# Mutating a minibinder against an anti-anti-sigma factor

The target was an anti-anti-sigma factor from the Bacteroidota/Chlorobiota group.

Target sequence: MEFKTENIELNGQTFTSVILDDESPGLSKLSELKQIILEKLETGQKFIAIDLGSVSNMNSSGLGILISCLKSVKEFQGEFVLLNPCDKLRHIFQITKLDSVFNII

Starting binder sequence: SEEREIIYRLLPLEFRQALEEAKEEGVEGEEDVKRYVLKGFVEEFKNLVKFGFSVRDVFEVMEEFVKENFPDISEEEFEEFLEELERLQ

All structures and effects described here were computed predictions, and none was confirmed by experiment.

## The two binder helices

Candidate 1 combined Arg9Glu, Leu13Met, Glu14Ala and Phe51Val, and predicted binding was much weaker than for the starting design, the initial reference. Binder Arg9 and Leu13 had both rested against target Thr96, Glu14 had grazed target Ser60, and Phe51 had covered target Ser61 and Ile65. The mutant could not be placed reliably, and no single mutation could be blamed.

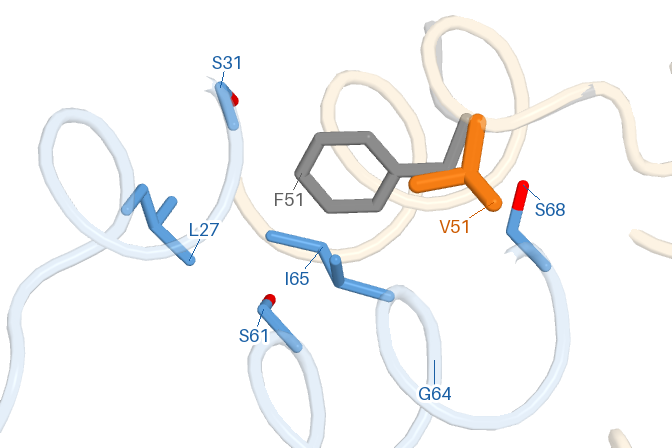
Phe51Val overlaid on the reference pose near target Ser61, Ile65 and Ser68, with the old side chain gray, the new one orange and target residues blue. The close-ups each come from a single predicted structure, whose polar contacts are dashed; the text counts only contacts that most of the models share.

Candidate 2, Val49Leu in the second helix, was computed to be unfavorable. Neither side chain touched the target consistently, but binder Glu44, Asn47 and Phe53 each lost some packing, while Phe51 gained contact with target Gly64. The larger leucine may have shifted the helix slightly.

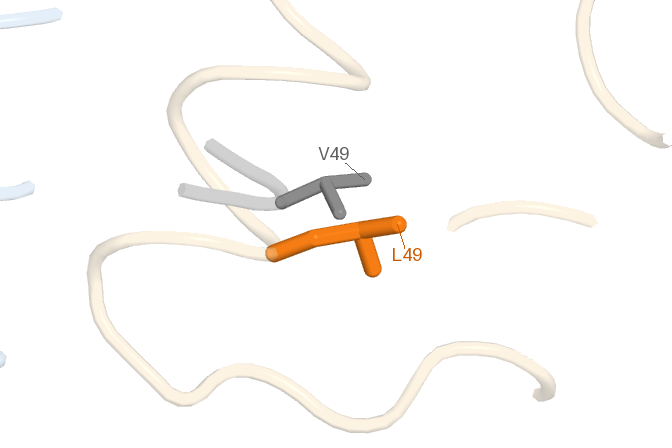
Val49Leu, with no target residue near enough to be drawn.

## The first helix, from target Lys97 to Met58

In candidate 3, Arg9His left predicted binding about the same, and the reference kept its arginine. Histidine preserved the packing against target Thr96 and Lys97. Removing the positive charge beside that lysine brought no evident net benefit.

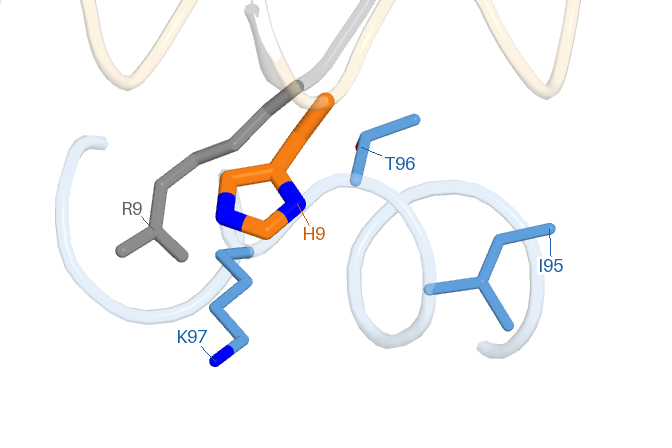
Arg9His beside target Ile95, Thr96 and Lys97.

Arg9Ser, candidate 4, was predicted to be severely damaging, and its position on the target became uncertain. Together with the histidine result, this suggested that position 9 needed enough bulk to reach target Thr96 and Lys97, more than it needed a charge.

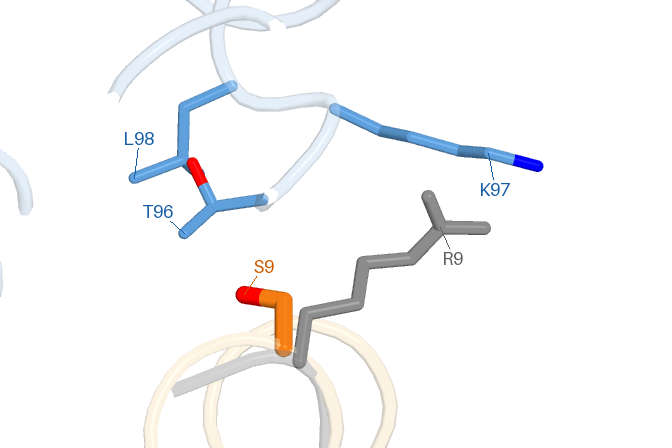
Arg9Ser overlaid on the reference pose near target Thr96, Lys97 and Leu98.

Candidate 5 carried Ile6Val, Arg9Trp, Leu10Thr and Glu44Leu, and the modelled interaction got weaker. In the reference, binder Ile6 and Leu10 met target Ile67 and Leu63, while binder Glu44 hydrogen-bonded to target Ser60 and Ser61. Shortening two hydrophobic side chains may have loosened the fit, but with four mutations and no trustworthy structure, the cause stayed open.

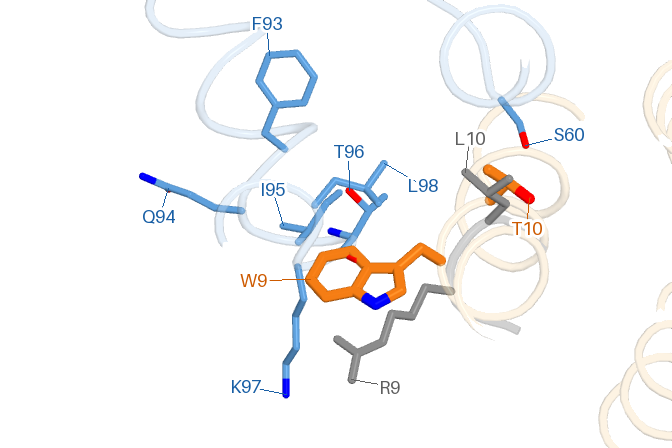
Arg9Trp and Leu10Thr overlaid on the reference pose near target Ser60, Thr96 and Lys97.

Together, Glu3Trp, Leu13Thr, Glu14Leu and Gln17Tyr (candidate 6) were predicted to destabilize the complex greatly. They replaced the glutamate that formed a salt bridge with target Lys71, the leucine lying against target Ser60 and Thr96, and the glutamine bonded to the target backbone. No dependable binding mode emerged to show which loss mattered.

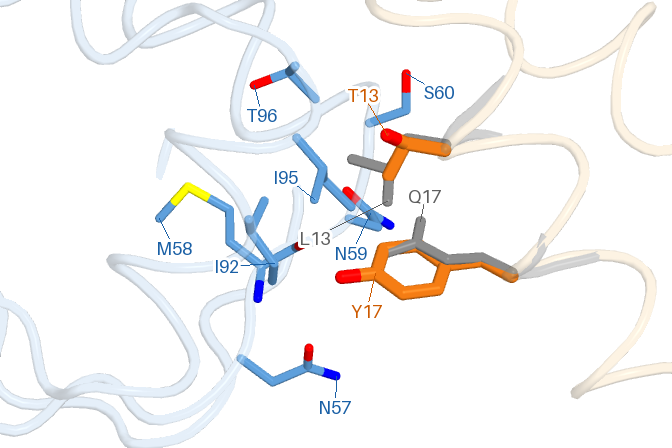
Gln17Tyr and Leu13Thr overlaid on the reference pose near target Met58, Asn59, Ser60 and Thr96.

With Gln17Phe alone, in candidate 7, predicted binding was much weaker. The glutamine had hydrogen-bonded to the backbone of target Met58 and Ser60 and leaned on Asn59. A phenyl ring cannot make those bonds and may also have been too bulky, though the mutant's placement was too uncertain to tell.

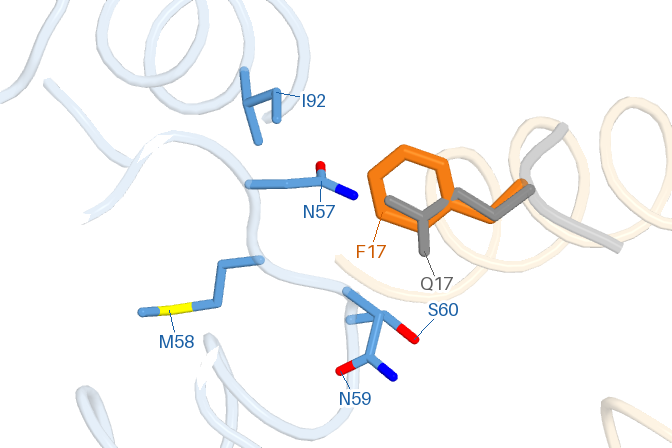
Gln17Phe near target Met58, Asn59 and Ser60.

Candidate 8, Leu13Tyr, was computed to be favorable and became the reference. Leucine had touched only target Ser60 and Thr96. Tyrosine kept both, reached target Asn59, Leu63, Ile92 and Ile95, and hydrogen-bonded to the backbone of target Met58. Its ring apparently filled a largely hydrophobic pocket while its hydroxyl found a polar partner at the edge. Binder Arg9 also gained a hydrogen bond to target Ser100.

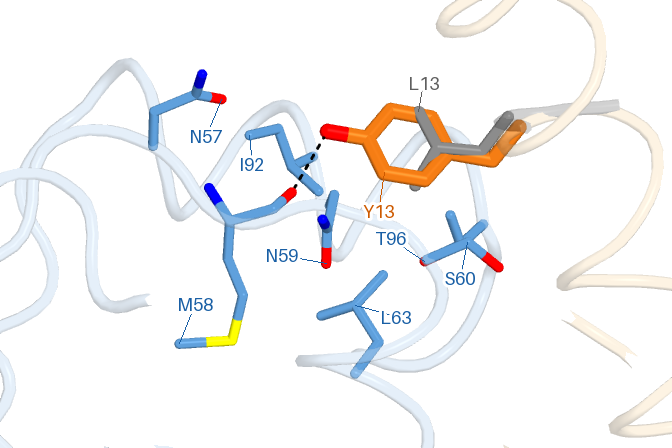
Leu13Tyr among target Met58, Ser60, Leu63, Ile92 and Thr96.

## Around target Gly64 and Asn59

Phe53Tyr, in a binder loop, made the modelled interaction much weaker in candidate 9. The ring still lay against target Gly64 and Ile67 and added a hydrogen bond to the Gly64 backbone. Elsewhere, binder Ile6 and Asn47 gained packing, while Arg9 lost its contact with target Thr96 and binder Phe51 its contact with target Ser61. These mixed changes did not readily explain so large a drop.

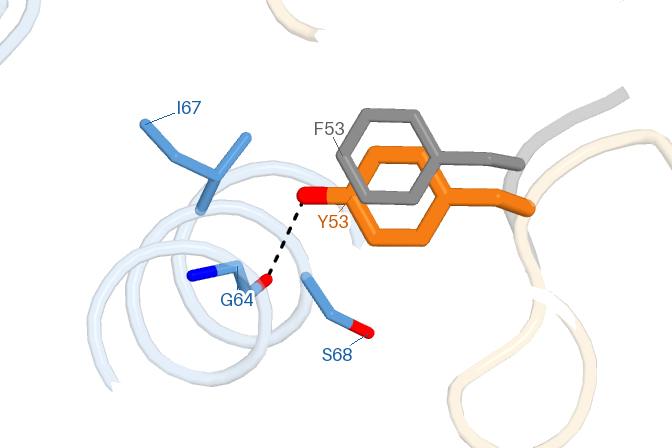
Phe53Tyr beside target Gly64, Ile67 and Ser68.

Candidate 10, Gln17Ala, was predicted to be tolerated, with little change, and was not adopted. In the Tyr13 reference, glutamine no longer made its backbone hydrogen bonds and merely rested on target Asn59. Alanine gave up that contact at little cost, perhaps because binder Tyr13 now held this target loop.

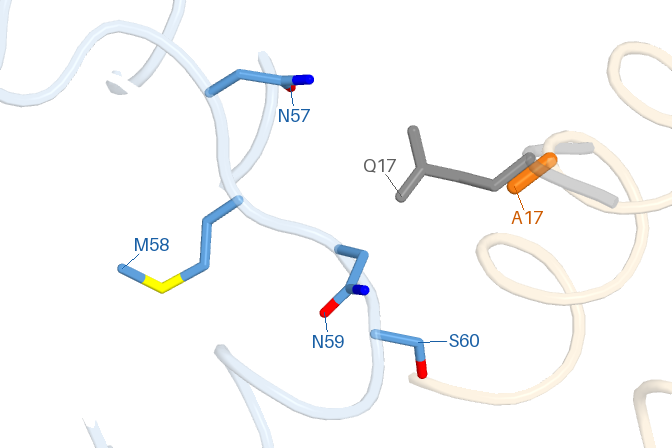
Gln17Ala near target Met58, Asn59 and Ser60.

For candidate 11, Phe51Trp, the computed effect was strongly unfavorable. Tryptophan kept the packing with target Ile65 and the main-chain hydrogen bond to target Ser68, but exchanged target Ser61 and Gly64 for Ser31 and Lys34. Binder Leu10 also lost its backbone bond to target Ser60. The larger ring probably fitted less well against the target helix.

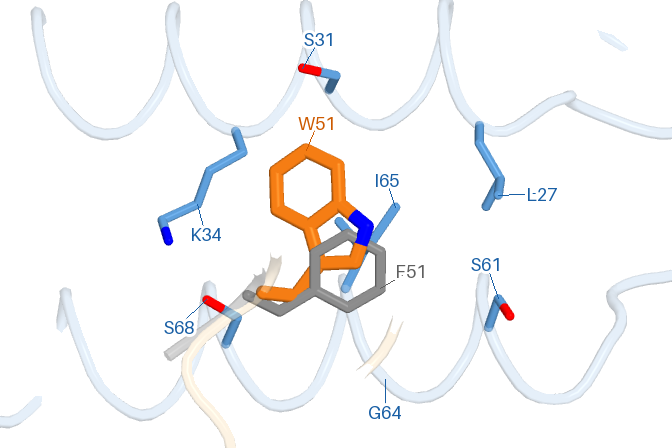
Phe51Trp near target Ser31, Lys34, Ser61, Gly64 and Ile65.

Candidate 12 paired Gln17Leu with Lys46Arg; predicted binding was stronger, and both were carried forward. Leucine lay against target Asn59 as glutamine had, and neither residue at binder position 46 made lasting contact. A medium-sized nonpolar side chain may have suited a site now used only for packing, but the two effects were not separated.

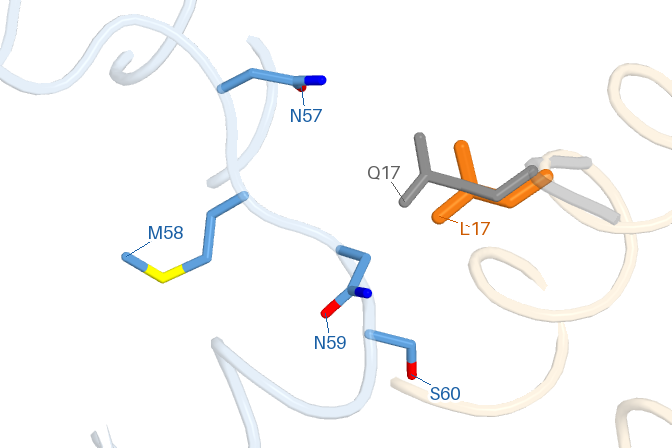
Gln17Leu near target Met58, Asn59 and Ser60.

Ile6Leu with Phe53Val, candidate 13, was predicted to be highly damaging. Binder Leu6 kept target Ile67 and added Val101, whereas binder Val53 lost the ring's contacts with target Gly64 and Ile67. The neighboring binder Gly52 also lost its backbone hydrogen bond to target Lys71. Removing the ring was a plausible cause, though it was not tested alone.

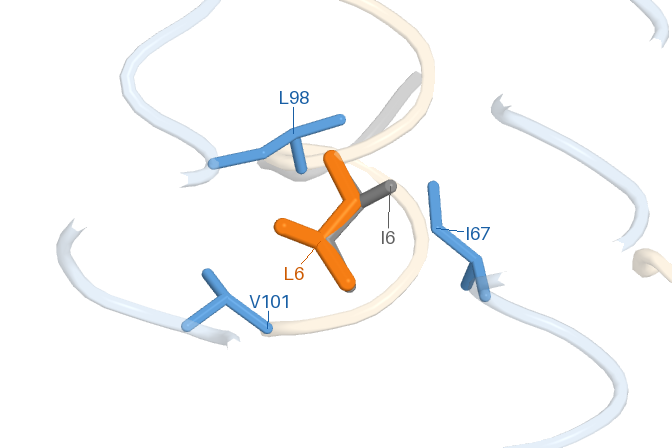
Ile6Leu near target Ile67, Leu98 and Val101.

## Target Ser60 and the surrounding surface

The modelled interaction got much weaker with Tyr13His and Lys50Leu in candidate 14, and the binder had no well-defined position. Binder Lys50 had made no persistent contact, so suspicion fell on histidine, which is shorter and more polar than tyrosine and might not span the pocket to target Met58. An effect of Lys50Leu could not be excluded.

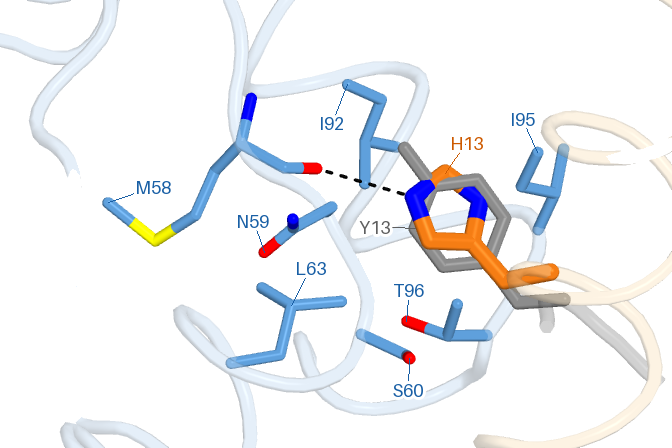
Tyr13His among target Met58, Leu63, Ile92 and Ile95.

Candidate 15, Glu44Leu, was predicted to stabilize the complex and became the reference. Leucine gave up glutamate's hydrogen bonds to target Ser60 and Ser61 and packed against both, possibly avoiding the cost of partly burying a charge. Binder Glu14 gained a hydrogen bond to target Ser60, while binder Leu10 and Gly52 lost their backbone bonds to the target. The same mutation had been part of candidate 5, where its companions or the earlier background presumably hid its value.

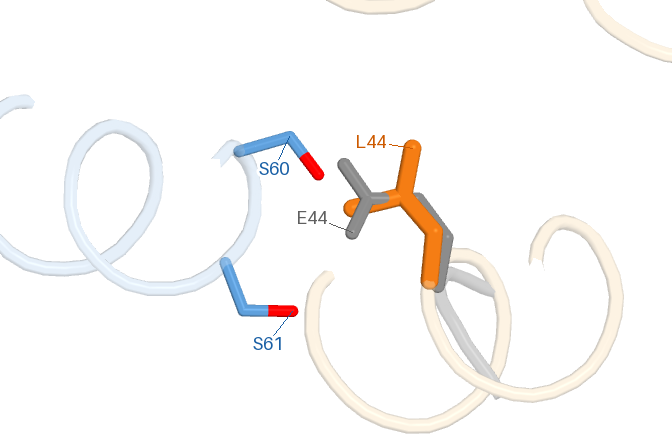
Glu44Leu beside target Ser60 and Ser61.

Candidate 16 introduced Glu2Met, Tyr8Lys, Phe53Tyr and Gln89Ile, a set predicted to be advantageous and retained in the reference. Binder Met2 only brushed target Val101, and binder positions 8 and 89 made no sustained contact. Tyr53 again bonded to the backbone of target Gly64 but this time left Ile67. Binder Phe51 moved from target Ser61 and Gly64 to Ser31, and binder Asn47 gained target Leu27. Since Phe53Tyr alone had been computed to be very unfavorable, its effect may have depended on context. The contacts did not identify the source of the gain.

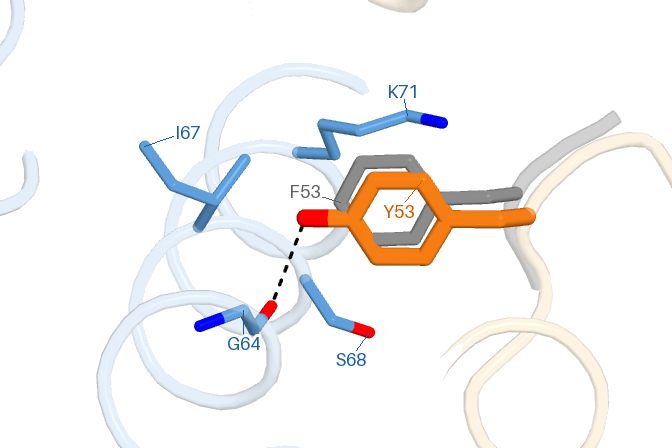
Phe53Tyr near target Gly64, Ile67, Ser68 and Lys71.

With Tyr13Leu, Glu14Leu, Leu44Gly and Tyr53Leu, candidate 17 had far weaker predicted binding. The mutations removed the side chains that hydrogen-bonded to target Met58, Ser60 and Gly64, along with the leucine covering target Ser60 and Ser61. Glycine may also have loosened the second helix, but the complex was too uncertain to apportion the loss.

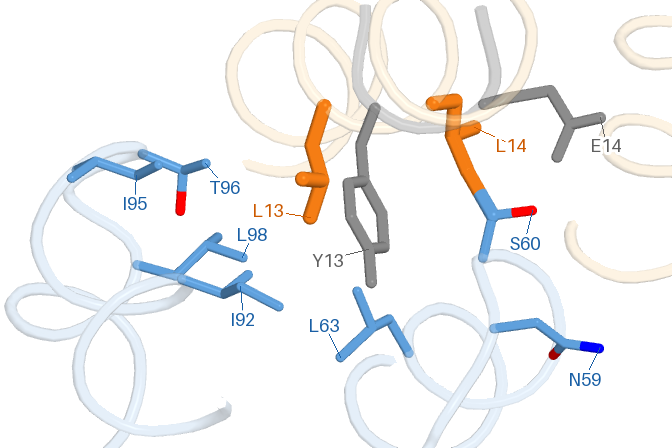
Tyr13Leu and Glu14Leu overlaid on the reference pose near target Ser60, Leu63, Ile92 and Thr96.

Tyr13Gln, candidate 18, was predicted to destabilize the complex sharply. Of tyrosine's contacts, glutamine kept only target Thr96, losing the Met58 hydrogen bond and the hydrophobic pocket. Binder Ile6 also slipped off target Val101. A polar tip without the ring and its reach appeared insufficient.

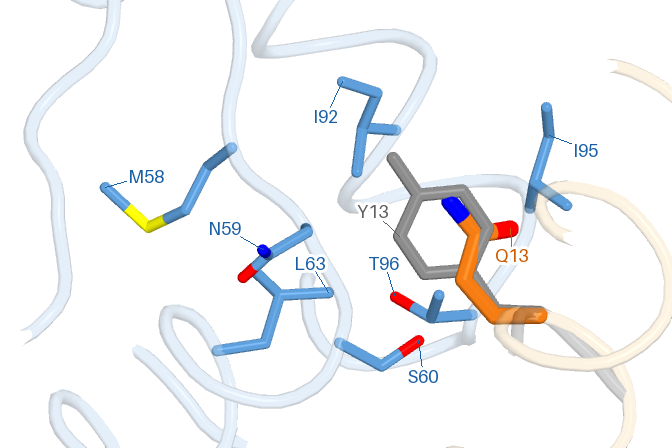
Tyr13Gln among target Met58, Leu63, Ile92 and Thr96.

Candidate 19, Glu14Arg, was computed to be highly unfavorable. Arginine still touched target Ser60 but lost glutamate's hydrogen bond to it. The serine hydroxyl probably needed an acceptor here, a role that a carboxylate fills and an arginine side chain does not.

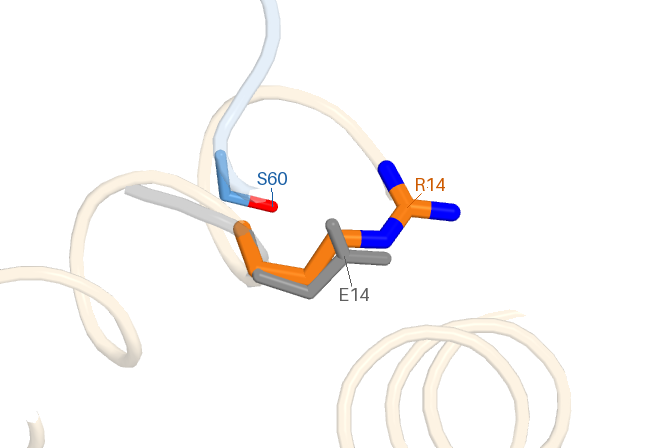
Glu14Arg beside target Ser60.

## The whole interface

The best design was candidate 16, with far stronger predicted binding than the start. It carried Glu2Met, Tyr8Lys, Leu13Tyr, Gln17Leu, Glu44Leu, Lys46Arg, Phe53Tyr and Gln89Ile.

Final binder sequence: SMEREIIKRLLPYEFRLALEEAKEEGVEGEEDVKRYVLKGFVELFRNLVKFGYSVRDVFEVMEEFVKENFPDISEEEFEEFLEELERLI

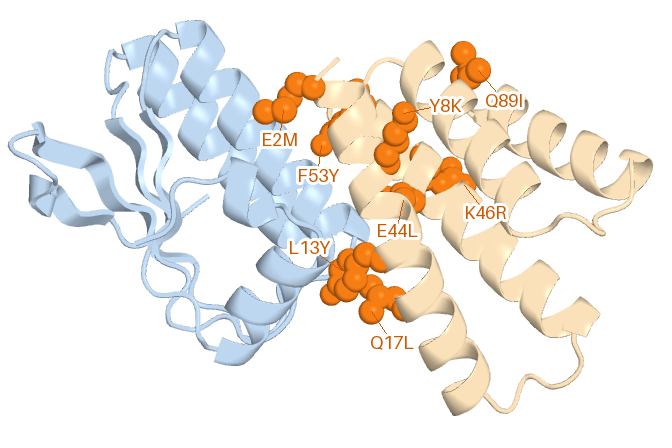
The final complex, with the target pale blue, the binder pale orange and side chains that differ from the start as orange spheres.

The predictions favored a tyrosine at binder position 13, packed among target Leu63, Ile92 and Ile95 and bonded to the Met58 backbone. Around target Ser60 and Ser61, they favored leucine at binder position 44 with a hydrogen-bond acceptor at 14. Position 9 accepted arginine or histidine against target Thr96 and Lys97, and with Tyr13 present, position 17 accepted glutamine, alanine or leucine. Phenylalanine at 51 and an aromatic ring at 53 covered target Ile65 and Gly64, although tyrosine at 53 fared well only in a later combination. Binder Glu3 kept its salt bridge to target Lys71, and binder Ile6, Leu10 and Asn47 supplied further packing, but none of these was tested alone.

The predictions argued against serine at 9, shorter replacements for Tyr13, arginine at 14 and tryptophan at 51, as well as phenylalanine at 17 in the starting background. Overall, they favored side chains sized to the local surface, and an added hydrogen bond did not by itself ensure stronger predicted binding.